Interviewer: The target is an Enterococcus phosphotransferase system protein of the lactose/cellobiose-specific IIB subunit family: MATTSMNNPQKHAEQKMKTIVIFDLSFNFISTNGSLQTQFLEMKLAKFLREKNQSWALKIYEASQIDEHASEADIILLTPTFAYAKEEIEKKFPQIPVIAISKAEYGTMDLDHLWEKIKTVL

The starting binder is a nanobody, numbered sequentially along its chain: QLQLVESGGGLVQAGGSMRLSCAASGSVSSNVEGWHRQAPGKQRELVAAIRGGSLTYDDSVKGRFTISRDNTKNTVYLQMNSLKVEDTAVYYCARIGMGPPFKVYWGQGTQVTVSS

Predicted structure:
């Protein structure tokens, strides 16, 4: 019976996979990759979420690309240098939750605290 | 087209005061404005921001720095009091136009040097 692929968890996971998009306000613009610290955060967060059996796509864009890429996000994260724009971003994209990463979370890679904040908007 | 020009930087002794200005030519709606700084060998960091009546300060400057805006001059100020040597940096103003299109505007920067 070859119906496993039609009803398998992988198909449901792909249809239900959610995306976290991180927007970074960086002076040293490197196209779509963000700062090195933000890239490190994304890598650590991806590992953290896998260990919690959470299936999320993670992407980083520069703040200037928010109009082009915000629609990809189920949740928007803002790095600390961009966090002061949170309210305006929420007004512009009212259907997408926006979470500001605190300076402490970002500097110490406090993923447990960041994840608790993310869970509040799920 | 929006251009930002910082002024007011220079040399000051520790404990002194200085006011930075960021004058904007042109206009964008729904502006969020901020001051950032970058010390030698360090990452650029947010210092203070203003959006309407809402003010945000980095903990290291809270109580010493004040951000304000004069809408008639389209200018944002950073009043810096009780300056410390660790405040030495290039200071950049930024304005975020929420669009369309969304765009971040940076000034060229102004050097602030605090001597002991």
């Amino acid at each position: 019976m070859a119906t496993t692929s039609m009803n398998n968890p992988q198909k449901h996971a792909e249809q239900k996979m959610k995306t976290i998009v991180i927007f970074d306000l960086s002076f040293n613009f490197i196209s779509t990759n963000g700062s090195l610290q933000t890239q490190f955060l994304e890598m650590k967060l991806a590992k953290f979420l896998r260990e919690k059996n959470q299936s999320w796509a993670l992407k980083i864009y520069e703040a200037s690309q928010i109009d082009e890429h915000a629609s990809e996000a189920d949740i928007i994260l803002l790095t600390p240098t961009f966090a002061y724009a949170k309210e305006e971003i929420e007004k512009k994209f009212p259907q997408i939750p926006v979470i500001a990463i605190s300076k402490a979370e970002y500097g110490t890679m406090d993923l447990d605290h960041l994840w608790e904040k993310i869970k509040t908007v799920l | 087209q929006l251009q930002l020009v910082e002024s007011g930087g220079g040399l000051v002794q520790a404990g002194g005061s200085m006011r930075l200005s960021c004058a904007a030519s042109g206009s964008v709606s729904s502006n969020v404005e901020g001051w950032h700084r970058q010390a030698p060998g360090k990452q650029r960091e947010l210092v203070a921001a203003i959006r309407g009546g809402s003010l945000t300060y980095d903990d290291s400057v809270k109580g010493r720095f004040t951000i304000s805006r004069d809408n008639t001059k389209n200018t944002v100020y950073l009043q810096m009091n009780s300056l410390k040597v660790e405040d030495t940096a290039v200071y950049y103003c930024a304005r975020i136009g929420m669009g369309p299109p969304f765009k971040v505007y940076w000034g060229q920067g102004t050097q602030v040097t605090v001597s002991s």

How does it sit?

Designer: All structures here are models, and the binding outcomes are predictions drawn from them, not measurements. The binder's Val32, His36, Leu46, Ala49 and Ile96 surround the target's helical Tyr84. In CDR3, Met98 rests against target Glu88 and Ile89, Phe102 against Ala63, Ser64, Ile66 and Phe82, and Val104 against Leu25. Salt bridges join binder Arg51 to target Glu87 and Glu88, and binder Glu45 and Asp58 to target Lys103.

Interviewer: Each round is compared with the parent, the best design so far. What does P101S in CDR3 do?

Designer: Predicted binding is essentially unchanged, so the parent stays. Proline only grazes target Asp67, and serine grazes Asp67 and Lys92. Its neighbors lose some contacts, at no evident cost.

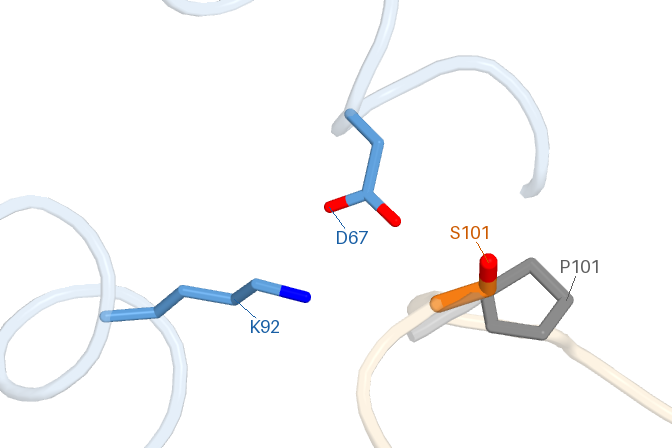
P101S beside target Asp67 and Lys92, with the old side chain gray, the new one orange and target residues blue. Each close-up shows one of several predicted models, with close polar atoms joined by dashes; the description keeps to bonds found in a majority of the models.

Interviewer: What about V32M, I96S, M98Q and F102L together?

Designer: They are far inferior by the score and are dropped. The old residues all lay against the target, including its Phe82, Tyr84 and Ile89, while the variant cannot be placed reliably. Making positions 96 and 98 polar may remove needed hydrophobic surface, but no swap is isolated.

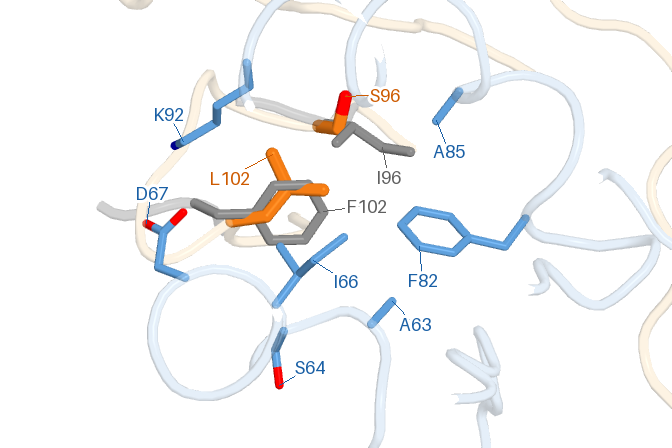
F102L and I96S, laid onto the parent's pose, near target Ile66, Asp67 and Phe82.

Interviewer: And F102W alone?

Designer: It is predicted to impair binding, so phenylalanine stays. Tryptophan keeps target Ile66 and Phe82, but leaves Ala63 and Ser64 and reaches Ile89 and Lys92. The larger ring may fit awkwardly despite its reach.

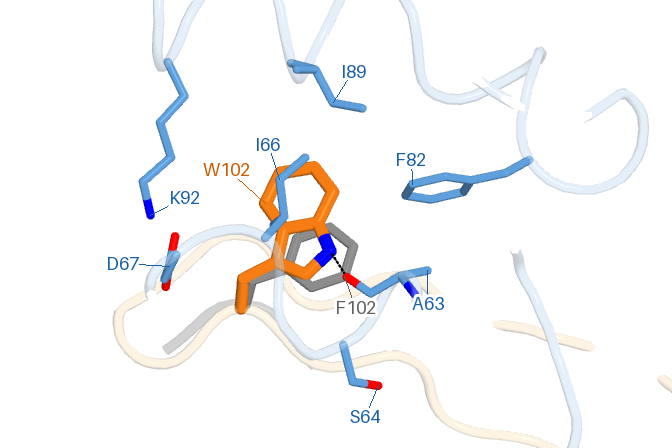
F102W among target Ala63, Ser64, Ile66, Phe82, Ile89 and Lys92.

Interviewer: How about V32I in CDR1 with G97S in CDR3?

Designer: The pair is predicted to improve binding and becomes the parent. Ile32 keeps valine's contacts with target Tyr84 and Glu88 and adds Ala85, while position 97 has no steady contact either way. Binder His36 also settles against target Tyr84, and binder Met98 against target Lys92. The extra carbon may fill a gap, or serine may shape the loop.

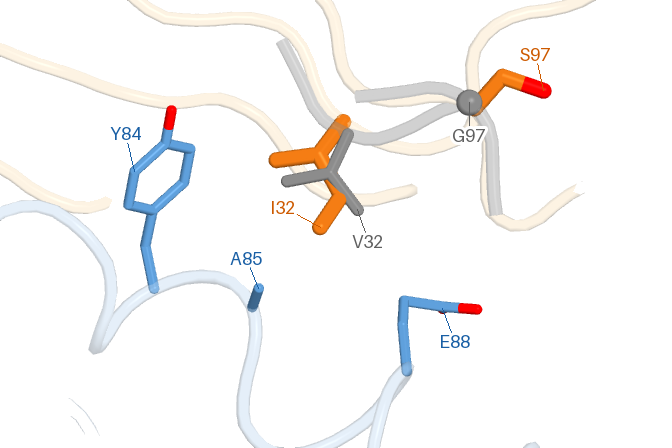
V32I and G97S with target Tyr84, Ala85 and Glu88.

Interviewer: What happens with M98F?

Designer: It is inferior by the score and is not kept. The ring still meets target Glu88 and Ile89, and the backbone hydrogen bond to Lys92 survives, but packing against that lysine goes. Binder Tyr92 also loses target Phe27. Flexible methionine may follow this surface better in this parent.

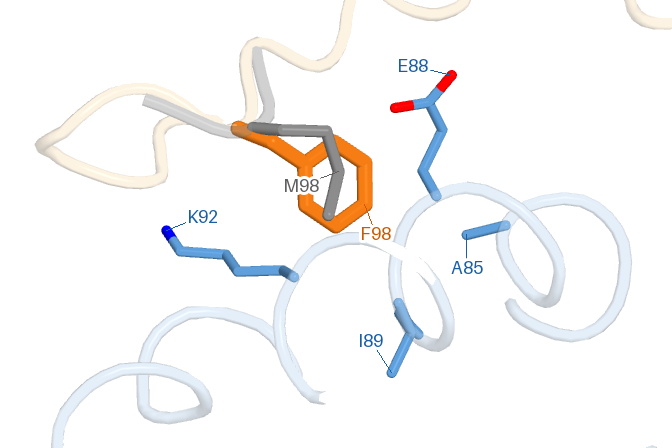
M98F with target Ala85, Glu88, Ile89 and Lys92.

Interviewer: And F102L by itself?

Designer: This swap is superior by the score and is carried forward. Leucine gives up target Ala63 and Ser64 but retains Ile66, Phe82 and the backbone hydrogen bond to Asp67. A compact hydrophobe seems to suit the site, which the earlier combined swaps concealed.

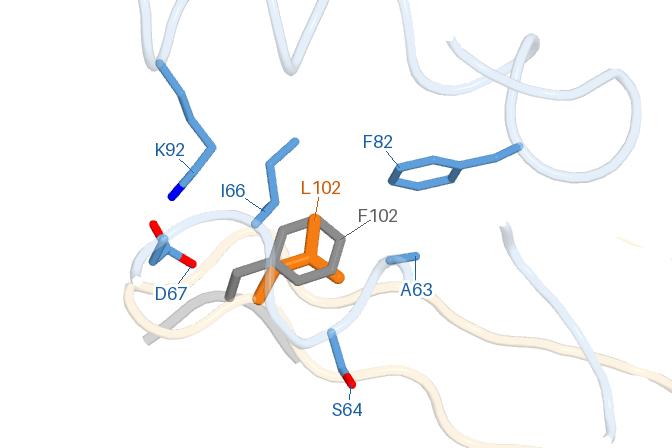
F102L with target Ala63, Ser64, Ile66, Asp67 and Phe82.

Interviewer: How does M98F fare on this parent?

Designer: Again it is predicted to impair binding, and methionine stays. The ring gains target Ala85 but no longer lies against Ile89 or Lys92, apparently a poor trade.

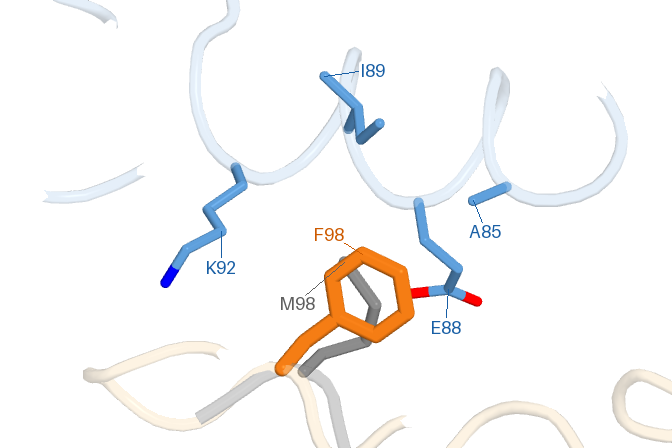
M98F on the Leu102 parent, with target Ala85, Glu88, Ile89 and Lys92.

Interviewer: What about N31I in CDR1?

Designer: It is about level by the score and is not adopted. Neither side chain steadily touches the target, so the added hydrophobic surface probably has nothing to cover.

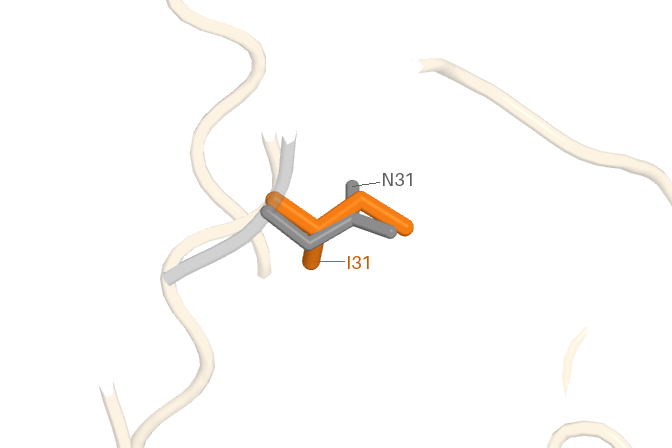
N31I, with no target residue close enough to draw.

Interviewer: And D58W in CDR2 with V104L in CDR3?

Designer: They are predicted to impair binding severely, so the parent stands. Asp58 paired with target Lys103, and Val104 touched target Leu25. Losing the salt bridge or adding bulk could be responsible, but the variant has no dependable pose to examine.

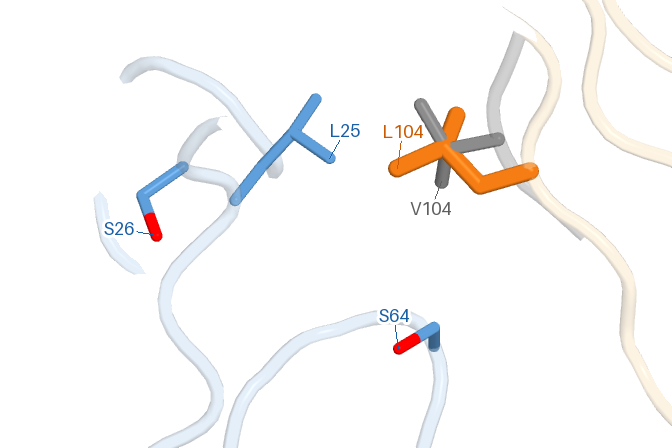
V104L with target Leu25, Ser26 and Ser64.

Interviewer: What comes of R51F, D58L, A94L and I96L?

Designer: That set is far inferior by the score and is discarded. Its placement is uncertain too. It removes the CDR2 charges that paired with target Glu87, Glu88 and Lys103, and reshapes side chains beside target Tyr84. Hydrophobic groups cannot replace salt bridges, though the blame may be shared.

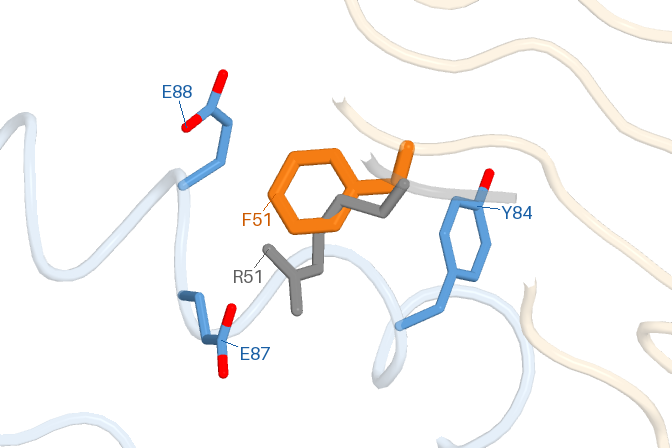
R51F with target Tyr84, Glu87 and Glu88.

Interviewer: What about S30D, R51K, M98F and P100T?

Designer: Together they are predicted to improve binding, giving a new parent. Where proline only brushed the target, Thr100 hydrogen-bonds to its Lys92, and the backbone bond to that lysine shifts from binder position 98 to Gly99. Phe98 covers target Ala85, Glu88 and Ile89. Lys51 keeps the salt bridge to target Glu88, loses Glu87 and sits near the like-charged Lys91. Position 30, previously out of contact, brings a negative charge near target Glu88. The altered loop may accommodate phenylalanine better, but no swap earns the credit alone.

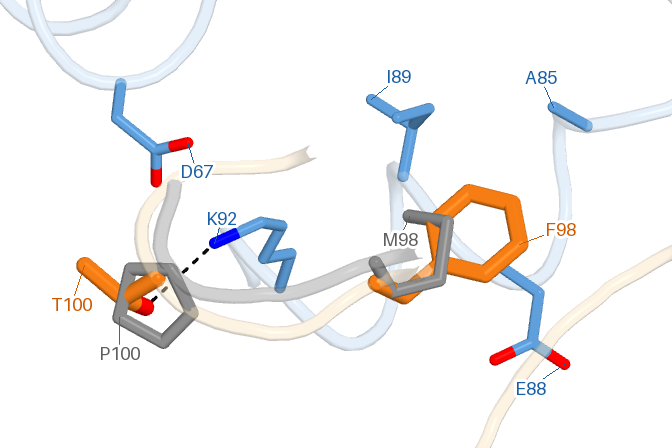
M98F and P100T with target Ala85, Glu88, Ile89 and Lys92.

Interviewer: What does I96W in CDR3 do?

Designer: It is predicted to impair binding greatly, and isoleucine stays. Tryptophan keeps target Leu25, Phe82 and Tyr84, adding Ala63 and a hydrogen bond to Tyr84. However, binder Phe98 loses target Ile89, and Thr100 loses its bond to target Lys92. The bulk probably displaces the loop.

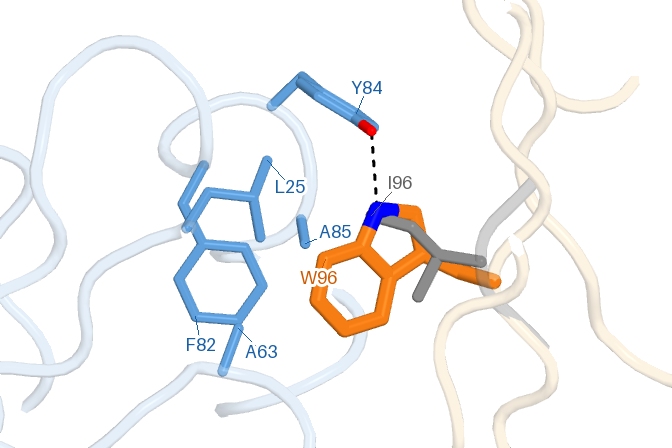
I96W with target Leu25, Ala63, Phe82 and Tyr84.

Interviewer: And T100D with L102S?

Designer: By the score, the pair is far inferior and is dropped. Asp100 loses the hydrogen bond to target Lys92 and approaches the like-charged Asp67. Ser102 gains hydrogen bonds to both but gives up target Ile66. Repulsion and lost hydrophobic contact are both plausible causes.

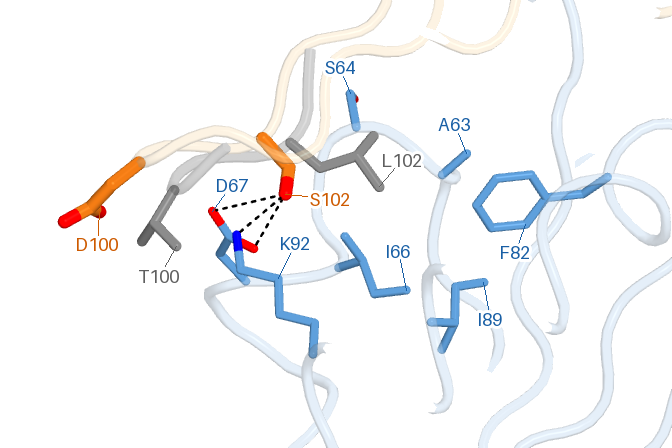
L102S and T100D with target Ile66, Asp67 and Lys92.

Interviewer: How about F98N with V104I?

Designer: They are predicted to impair binding sharply, and neither is kept. Asn98 hydrogen-bonds to target Glu88 and touches Lys92, but leaves Ala85 and Ile89. Ile104 extends from target Leu25 to Ala63 and Ser64. Uncovering the nonpolar helix patch may be costly, though crowding at 104 is also possible.

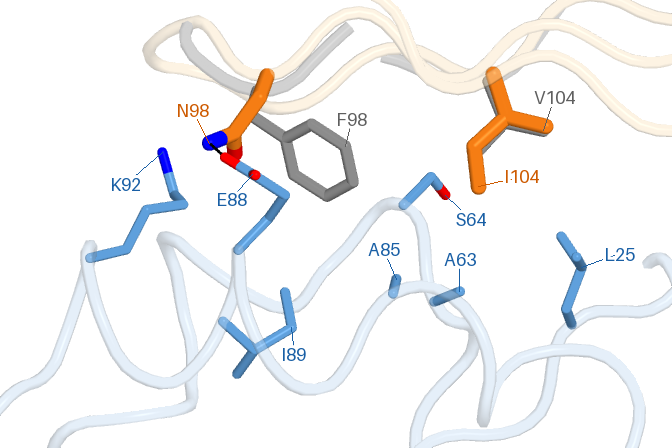
F98N and V104I with target Leu25, Ala63, Ala85, Glu88 and Ile89.

Interviewer: And G99S?

Designer: Predicted binding hardly moves, so glycine remains. Both residues bond to target Lys92 through the backbone, which needs no particular side chain.

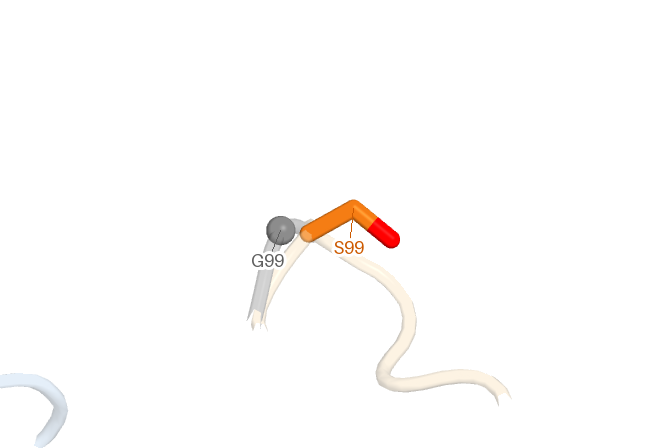
G99S, with no target residue close enough to draw.

Interviewer: What happens with L102W?

Designer: It is far inferior by the score, so leucine stays. Tryptophan spreads beyond target Ile66 to Phe82, Glu88, Ile89 and Lys92. Meanwhile binder Phe98 loses target Ala85 and Ile89, and binder Gly99 loses its backbone bond. The ring seems to compete with its own loop for space.

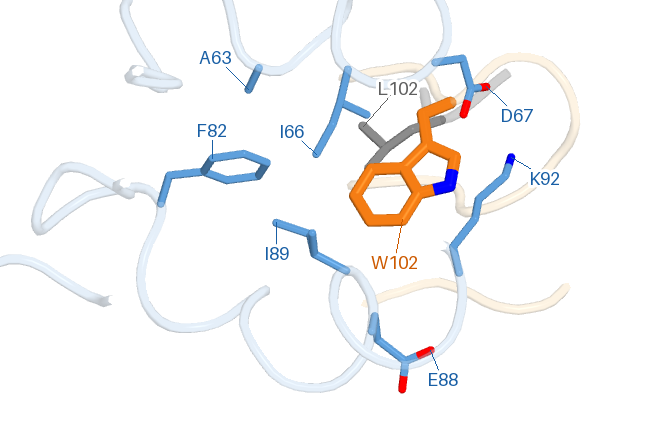
L102W with target Ile66, Phe82, Glu88, Ile89 and Lys92.

Interviewer: And A94Y, at the base of CDR3?

Designer: It is predicted to impair binding heavily and is not adopted. Alanine had no steady contact. Tyrosine presses against target Tyr84 and hydrogen-bonds to it, while binder His36 loses both of those interactions, suggesting that a better partner has been displaced.

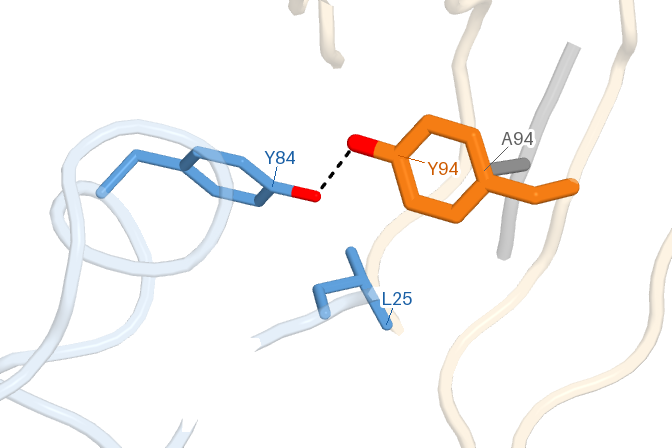
A94Y with target Leu25 and Tyr84.

Interviewer: Which design is best overall?

Designer: The one carrying S30D, V32I, R51K, G97S, M98F, P100T and F102L: QLQLVESGGGLVQAGGSMRLSCAASGSVSDNIEGWHRQAPGKQRELVAAIKGGSLTYDDSVKGRFTISRDNTKNTVYLQMNSLKVEDTAVYYCARISFGTPLKVYWGQGTQVTVSS

It is far superior to the start by the score, and its interface is modeled with confidence.

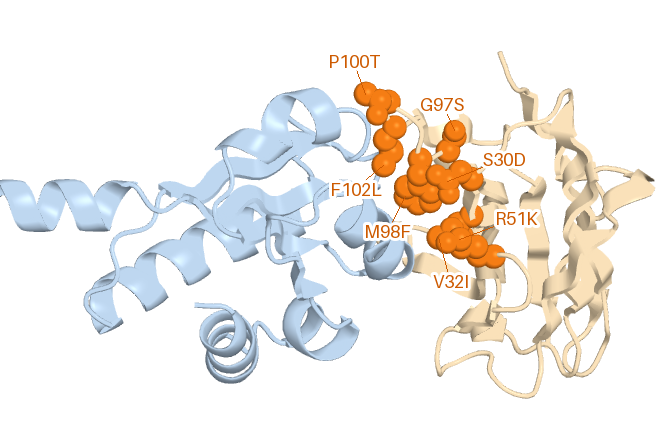
The final complex, with the target pale blue, the binder pale orange and side chains that differ from the start as orange spheres.

Interviewer: So what does this target want from a binder?

Designer: The predictions favor a snug surround for target Tyr84, with binder His36 supplying a hydrogen bond and medium hydrophobes such as Ile32, Leu46 and Ile96 alongside. They favor leucine at binder position 102 against target Ile66, and a nonpolar residue at 98 over target Ile89: methionine, or phenylalanine when accompanied by the set of swaps that includes P100T. The CDR3 tip offers hydrogen bonds to target Lys92, while binder Val104 and Trp106 cover target Leu25. The best design also keeps a positive charge at 51 for target Glu88, and acids at 45 and 58 for target Lys103.

The predictions disfavor tryptophan at binder positions 96 and 102 and tyrosine at 94, whose new contacts tend to cost existing ones. Less certainly, since those swaps came in groups, they disfavor stripping the CDR2 charges or putting small polar residues at 96, 98 or 102.